# Mutations in a minibinder directed at a bacterial endonuclease domain

A tyrosine on a highly charged helix was the most distinctive residue of the site on the target, an endonuclease domain-containing protein from Candidatus Dojkabacteria bacterium. All structures and binding outcomes described here came from computation, and none was measured.

Target sequence: MILNYNPSLKDKAKKLRKNMTWSEAKLWVKLKNKQLGYDFHRQKPIDEYIVDFFCPELNLIIELDGTSHTEEKYEYDLKRQIKLESLGLKFLRFSEIDVKDRINDVIYTIEHWIESQQ

Starting binder, 73 residues: MSLEERLEELIREFRELLREARRKGISGYEFLNFLSAVVEGNPAARAIARRMPPRARELARKIYELMREMRRQ

Folding the sequences together gives this model.
């Protein structure tokens, strides 16, 4: 599937790629270079949004969530996920704490999700 | 009902159930993950469904139906 995006997001995505959080960097080390058998992109513009990690072959978005947010942020995240899922994309969400403290469990979950798609 | 009206109704229902979930010690992201798992038909959702607010599965089904309609537009 070819996915459109707002071209104005290109510069923002570039800045985000240069300024990864520690948790994003830790997960990226495990995803890069097809280490799980698939090509992942980070800070990928899709539609009106930028997603943390994206695998085109799997139509998979992986998102890292902070510890706590306002109700408004959770509502925004729901609207965003509904829109992106309506385009045929799938979501896996992990907390930044899980990535920081339990990276092997995160990778195990991703691997099992991938197996379930086959 | 228009797609926009249905989305706003879902957001109101989400807000109510989110507050209920958080009173029970379920994080907002745990709740979002549950809704996503139900929408995708992930059987792991069944394991945690008992912890969730009573109408959370129905909310997920309404979300799924809305997403399907949006794909047809």
């Amino acid at each position: 599937m070819i996915l459109n995006y707002n071209p104005s997001l290109k510069d923002k995505a570039k800045k985000l790629r240069k300024n990864m959080t520690w948790s994003e960097a830790k997960l990226w080390v495990k995803l890069k270079n097809k280490q799980l058998g698939y090509d992942f992109h980070r800070q990928k513009p899709i539609d009106e949004y930028i997603v943390d990690f994206f695998c085109p072959e799997l139509n998979l978005i992986i998102e890292l969530d902070g510890t706590s947010h306002t109700e408004e942020k959770y509502e925004y995240d729901l609207k965003r996920q509904i829109k992106l899922e309506s385009l045929g994309l799938k979501f896996l969400r992990f907390s930044e704490i899980d990535v920081k403290d339990r990276i092997n469990d995160v990778i195990y979950t991703i691997e099992h999700w991938i197996e379930s798609q086959q | 009902m228009s797609l926009e009206e249905r989305l706003e109704e879902l957001i109101r229902e989400f807000r109510e159930l989110l507050r209920e979930a958080r009173r029970k010690g379920i994080s907002g992201y745990e709740f979002l993950n549950f809704l996503s798992a139900v929408v995708e038909g992930n059987p792991a959702a069944r394991a945690i469904a008992r912890r969730m607010p009573p109408r959370a599965r129905e909310l997920a089904r309404k979300i799924y139906e809305l997403m399907r309609e949006m794909r047809r537009q």

In the starting complex, binder helix 1 lay against that tyrosine, target Tyr74, and its neighbours Glu71, Glu75, Leu78 and Lys79. Binder helix 2 reached the target strand running from Lys90 to Ser95, and helix 4 met target Ile82, Lys83, Glu85 and Ser86. Each design was made from, and compared with, the best one so far, termed the incumbent.

## 1. p.Arg71Met

The predicted change in binding for p.Arg71Met was negligible, and the starting design remained the incumbent. Arginine at this helix 4 position rested against target Ser86, and methionine did likewise, suggesting that the contact needed no positive charge.

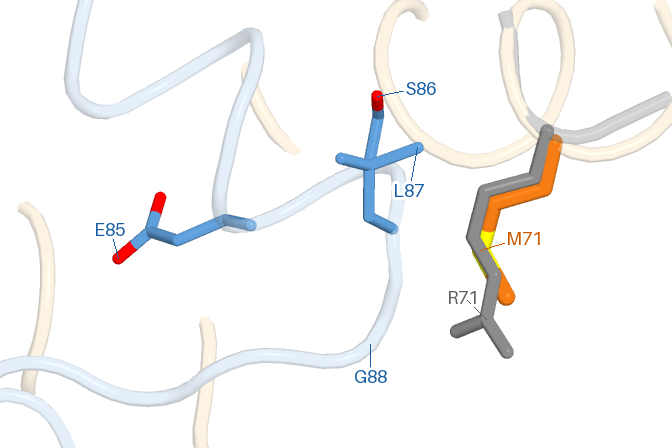
Binder p.Arg71Met with target Glu85 and Ser86; close-ups show the old side chain in gray, the new in orange and target residues in blue. In every panel, a dashed line is a polar contact in that particular model; the text follows the consensus of the predictions, so the two can differ.

## 2. p.Ser36Ala

The modelled grip of the p.Ser36Ala variant on the target tightened, and it became the incumbent. Serine in helix 2 had hydrogen-bonded to target Gln81 and Glu85, whereas alanine only grazed them and Phe91. Target Gln81 instead gained a backbone hydrogen bond with binder Leu32. A small nonpolar side chain may have let the helix settle more favourably.

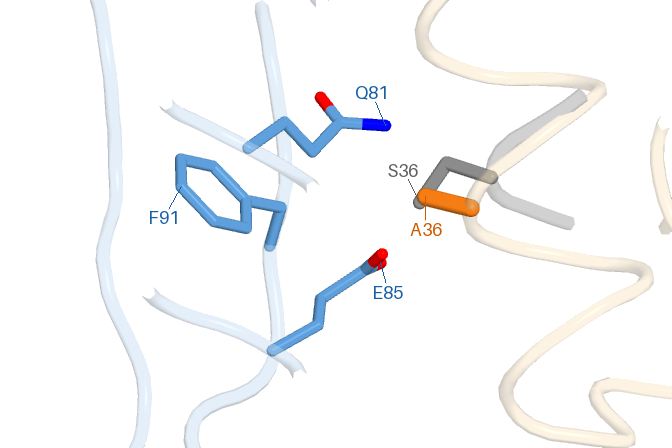
Binder p.Ser36Ala with target Gln81, Glu85 and Phe91.

## 3. p.Leu32Asp

The model suggested that p.Leu32Asp severely hindered recognition of the target, and the design was discarded. Leucine in helix 2 had lain against target Leu78 and Arg93. The variant could not be placed reliably, so its contacts were unknown. Replacing a hydrophobic group with a carboxylate near target Asp65 and Asp77 plausibly cost packing and introduced repulsion.

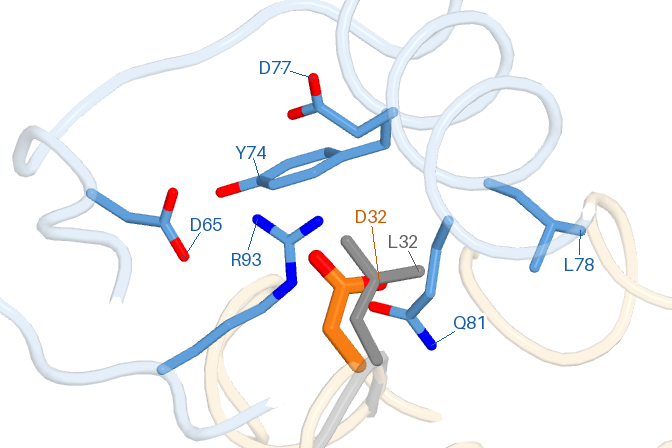
Binder p.Leu32Asp, laid onto the earlier design's pose, with target Asp65, Asp77, Leu78 and Arg93.

## 4. p.Arg19Tyr

Given p.Arg19Tyr, the binder was expected to bind much as before, and the incumbent stood. Arginine in helix 1 had formed a salt bridge with target Glu71, which tyrosine scarcely reached. This ion pair therefore appeared dispensable.

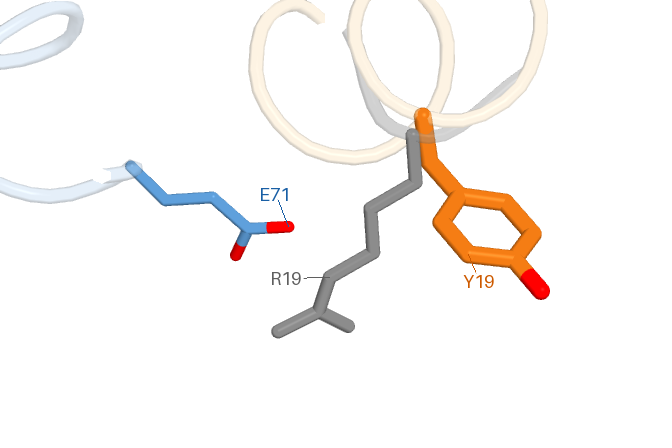
Binder p.Arg19Tyr with target Glu71.

## 5. p.Leu18Lys + p.Asn42Val

Evaluation of p.Leu18Lys + p.Asn42Val predicted far poorer binding, and neither mutation was kept. Leucine in helix 1 had contacted target Glu71 and Tyr74. Lysine stayed against Tyr74 and formed a salt bridge with Glu71, while binder Arg19 lost its own. At loop position 42, valine leaned on target Trp113, which asparagine had only brushed. A charge beside the tyrosine ring may have been costly, but the two mutations were not tested separately.

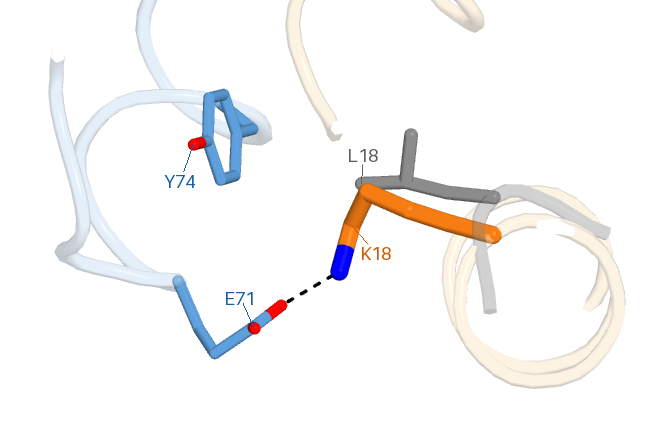
Binder p.Leu18Lys with target Glu71 and Tyr74.

## 6. p.Glu40Val

For p.Glu40Val, the computed change in binding was a large decrease, so the incumbent was retained. Although close to the like charge of target Glu85, this helix 2 glutamate had lain along target Lys90 and hydrogen-bonded to the Phe91 backbone. Valine did neither. Binder Tyr29 also shifted from target Phe94 and Ser95 toward Tyr74 and Asp77, and binder Leu32 lost its bond with target Gln81. A long polar side chain probably helped hold the helix against the strand.

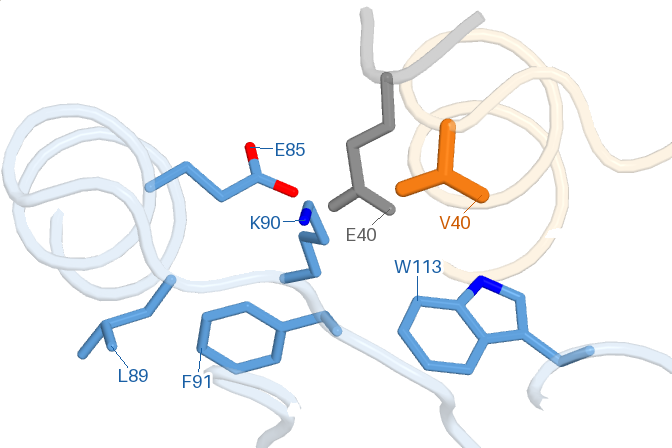
Binder p.Glu40Val with target Glu85, Lys90, Phe91 and Trp113.

## 7. p.Asn33Thr

The predicted grip of the p.Asn33Thr variant neither tightened nor loosened, and it was not adopted. Asparagine in helix 2 had contacted target Arg93 and hydrogen-bonded to its backbone, while threonine made only marginal contact. Binder Tyr29 moved from target Phe94 and Ser95 to His69 and Tyr74. Either the lost bond mattered little or this rearrangement compensated.

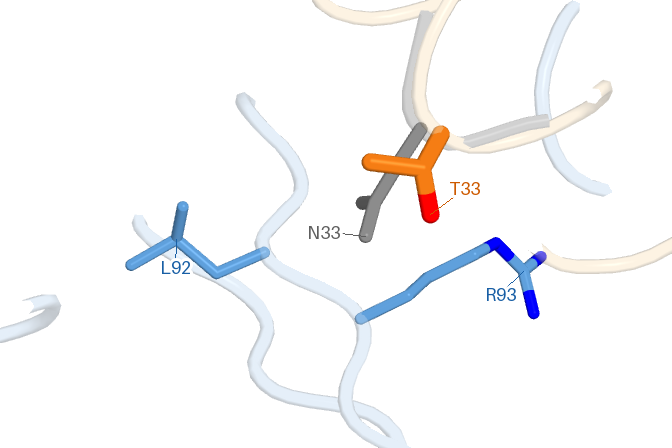
Binder p.Asn33Thr with target Leu92 and Arg93.

## 8. p.Met67Asn

The model indicated that p.Met67Asn enhanced recognition of the target, and the mutation joined p.Ser36Ala in the incumbent. Methionine in helix 4 had rested on target Glu85. Asparagine kept that contact, added a hydrogen bond to it and reached target Ser86. Binder Glu40 also gained a hydrogen bond to target Trp113. A more compact side chain seemed to suit this end of the target helix.

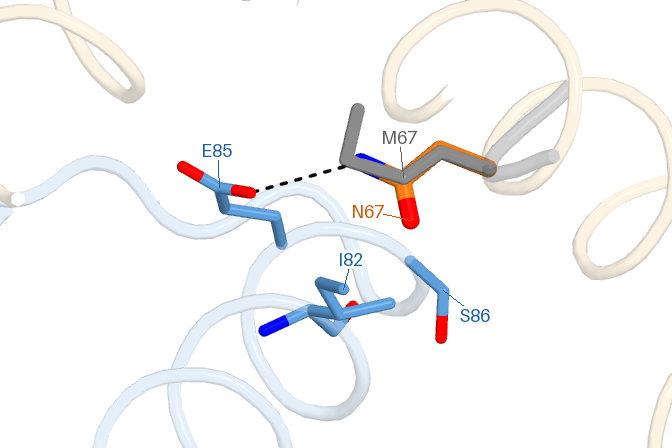
Binder p.Met67Asn with target Ile82, Glu85 and Ser86.

## 9. p.Asn33Tyr

With p.Asn33Tyr, the binder was expected to bind worse, and the design was set aside. Tyrosine lay against target Leu92 and Arg93 but lacked asparagine's backbone hydrogen bond, and binder Tyr29 lost contact with target Arg93. Because threonine had given up the same bond without penalty, the bulk of the ring was the likelier cause.

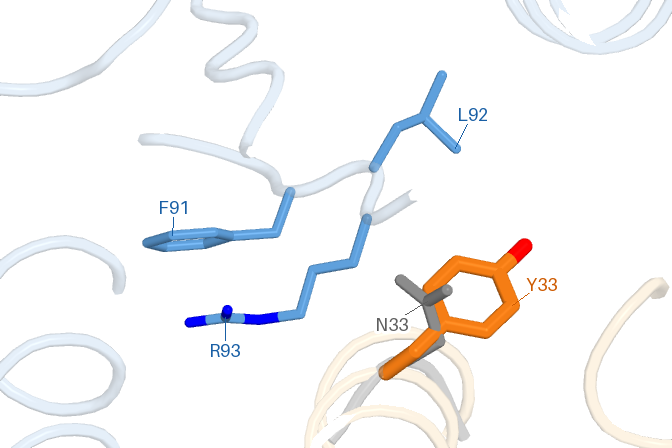
Binder p.Asn33Tyr with target Phe91, Leu92 and Arg93.

## 10. p.Tyr29Trp + p.Glu40Gln

Assessment of p.Tyr29Trp + p.Glu40Gln predicted better binding, and both helix 2 mutations were carried forward. Tryptophan covered target Asp65, Arg93, Phe94 and Ser95, as tyrosine had, but gave up a hydrogen bond to Asp98. Glutamine retained glutamate's contact with target Lys90 and hydrogen bond to Trp113, and restored the Phe91 backbone bond seen in earlier designs. A broader ring and the removal of a charge near target Glu85 could each have helped, but their contributions were not separated.

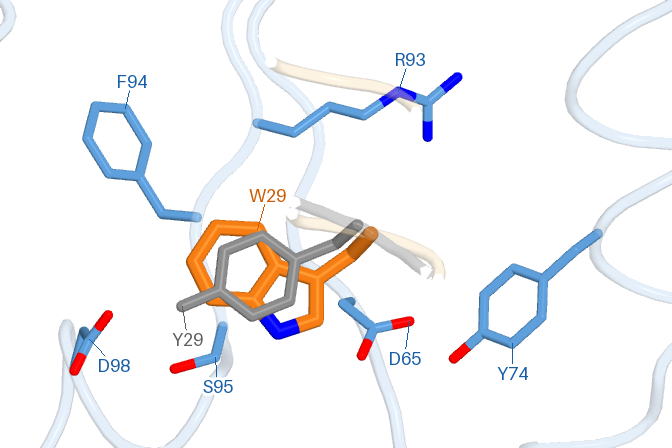
Binder p.Tyr29Trp with target Asp65, Arg93, Phe94, Ser95 and Asp98.

## 11. p.Ala44Met

The computed effect of p.Ala44Met on binding was essentially nil, leaving the incumbent in place. Alanine in helix 3 had no persistent contact with the target, and methionine merely skimmed target Thr109. The position appeared too peripheral to contribute much.

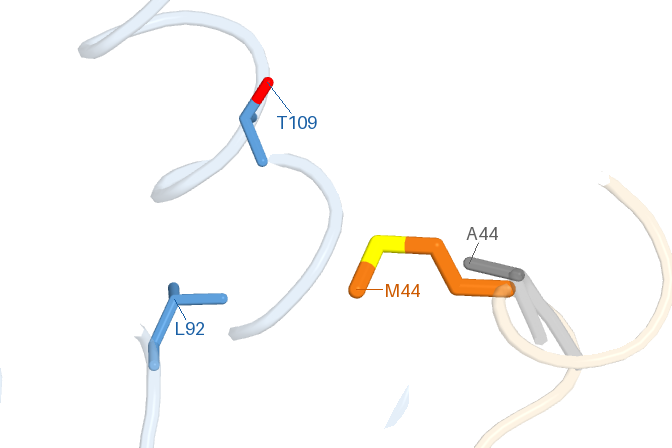
Binder p.Ala44Met with target Leu92 and Thr109.

## 12. p.Phe34Tyr + p.Arg71Met

The modelled grip of the p.Phe34Tyr + p.Arg71Met variant stayed about the same, and neither mutation was retained. Neither ring at position 34, in helix 2, engaged the target consistently. Binder Arg71 by now hydrogen-bonded to the backbone of target Glu85; methionine lost this bond but still touched target Ser86. The salt bridge between binder Glu8 and target Lys79 also disappeared, with no evident net cost.

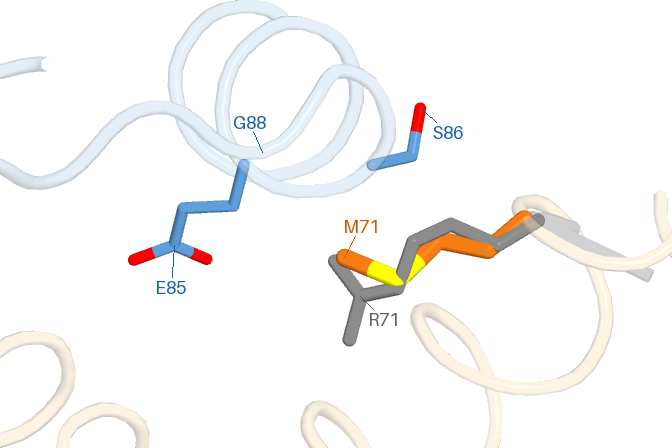
Binder p.Arg71Met with target Glu85, Ser86 and Gly88.

## 13. p.Ala36Phe

According to the model, p.Ala36Phe hindered recognition of the target, so alanine was kept. Where alanine had made only glancing contacts, phenylalanine pressed against target Leu78, Gln81, Ile82 and Glu85. However, binder Trp29 left target Arg93 for Gly66 and Ser68, and binder Leu7 and Glu8 lost target Ile82 and Lys79, respectively. The ring may have acted as a wedge, gaining local contacts while disturbing the wider fit.

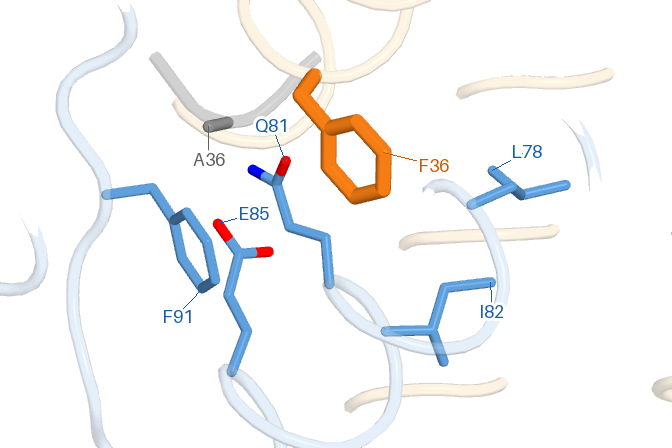
Binder p.Ala36Phe with target Leu78, Gln81, Ile82 and Glu85.

## 14. p.Arg71Met

Given p.Arg71Met alone, the incumbent was expected to bind no differently, and it was not replaced. Methionine again preserved the contact with target Ser86 while forfeiting the hydrogen bond to the Glu85 backbone. With no accompanying mutation, this suggested more directly that the bond added little.

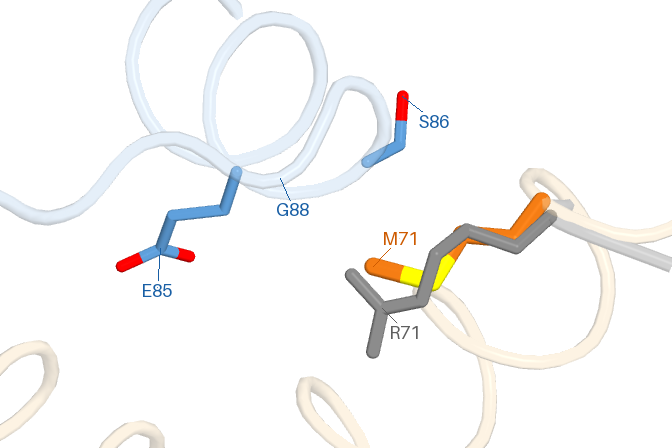
Binder p.Arg71Met beside target Glu85, Ser86 and Gly88.

## 15. p.Asn67Val

Evaluation of p.Asn67Val predicted roughly unchanged binding, and asparagine stayed. Valine touched target Glu85 but lost the hydrogen bond and the Ser86 contact. Binder Arg15, Val39 and Ile63 gained contacts with target Glu75, Glu85 and Leu78, respectively. These may have compensated, or asparagine's advantage over methionine may have owed more to size than to polarity.

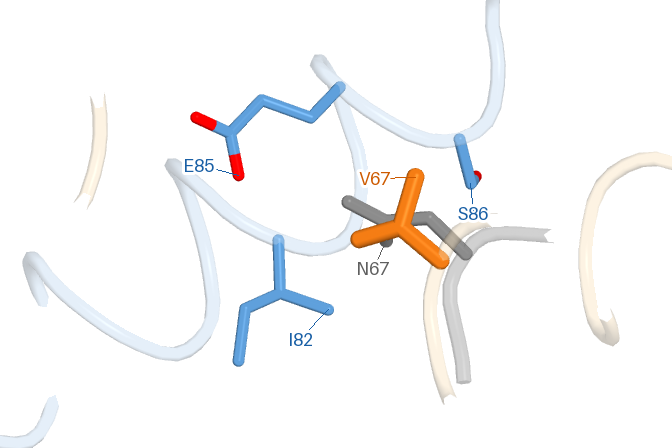
Binder p.Asn67Val with target Ile82, Glu85 and Ser86.

## 16. p.Glu4Pro

For p.Glu4Pro, no appreciable change in binding was predicted, and the incumbent stood. Neither residue made lasting contact with the target. Proline usually disrupts helices, but it was probably tolerated here because the first turn of helix 1 has little need of a backbone amide donor.

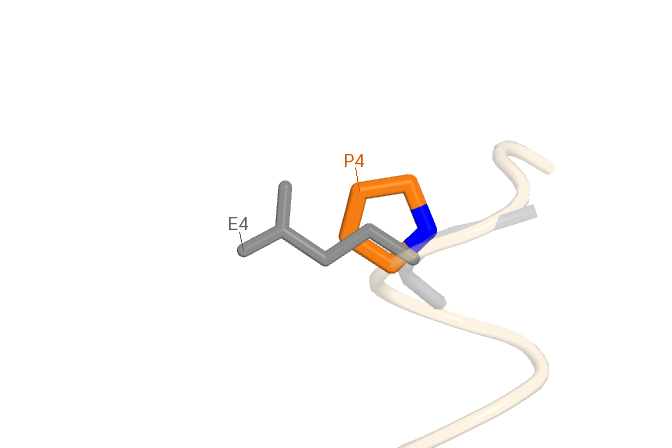
Binder p.Glu4Pro, with no target residue near enough to be drawn.

## 17. p.Ala44Met + p.Arg71Met

The computed grip of the p.Ala44Met + p.Arg71Met variant was neither tighter nor looser, and the pair was not adopted. Binder Met44 this time settled against target Trp113, while binder Met71 kept target Ser86 and lost the Glu85 backbone bond. The result matched that of each mutation alone, so the added contact brought no apparent benefit.

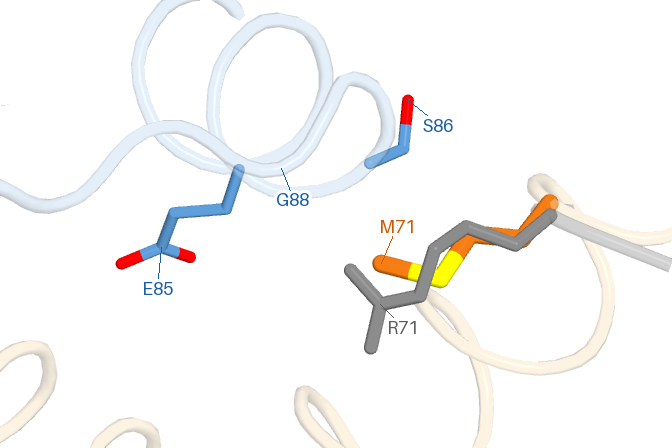
Binder p.Arg71Met near target Glu85, Ser86 and Gly88.

## 18. p.Arg22Lys

The model suggested that p.Arg22Lys did not materially affect recognition of the target, and arginine was retained. Both side chains, projecting from helix 1, hydrogen-bonded to the backbone of target His69, and lysine also touched target Tyr74. The two long basic residues appeared interchangeable.

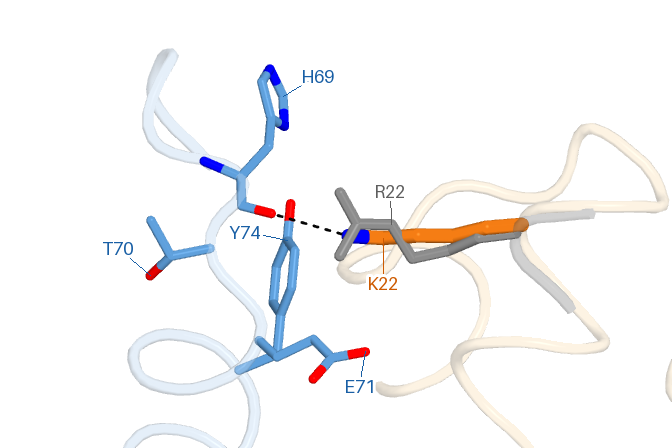
Binder p.Arg22Lys with target His69, Thr70, Glu71 and Tyr74.

## Final design and target preferences

The best design overall was design 10, carrying p.Tyr29Trp + p.Ser36Ala + p.Glu40Gln + p.Met67Asn. It was predicted to bind far better than the starting design, and its interface was modelled with confidence.

Final binder: MSLEERLEELIREFRELLREARRKGISGWEFLNFLAAVVQGNPAARAIARRMPPRARELARKIYELNREMRRQ

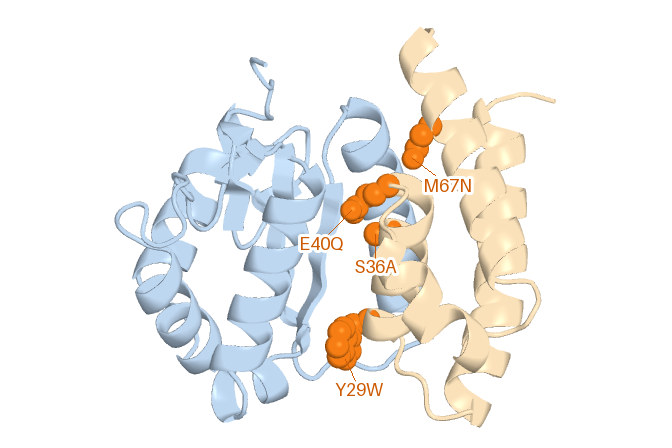
The whole final complex, with the target in pale blue, the binder in pale orange and side chains that differ from the start as orange spheres.

In the modelled complex, binder Leu7, Ile11, Phe14, Leu18, Ile63 and Met70 laid hydrophobic side chains along the target helix from Glu71 to Ser86, although none was tested alone. The substitutions tried at binder positions 4, 19, 22, 34, 44 and 71 made little predicted difference.

The clearest preferences lay in binder helix 2. The predictions favoured hydrophobic leucine at 32 against target Leu78, a modestly sized residue at 33 beside target Arg93, and small, nonpolar alanine at 36. They also favoured a long polar side chain at 40, able to reach the target Phe91 backbone and Trp113, with glutamine there and tryptophan at 29 the best pairing tried. In helix 4, they favoured a compact residue at 67, asparagine or valine, facing target Glu85. They argued against aspartate at binder position 32, aromatic bulk at 33 or 36, valine at 40, and lysine at 18 combined with valine at 42.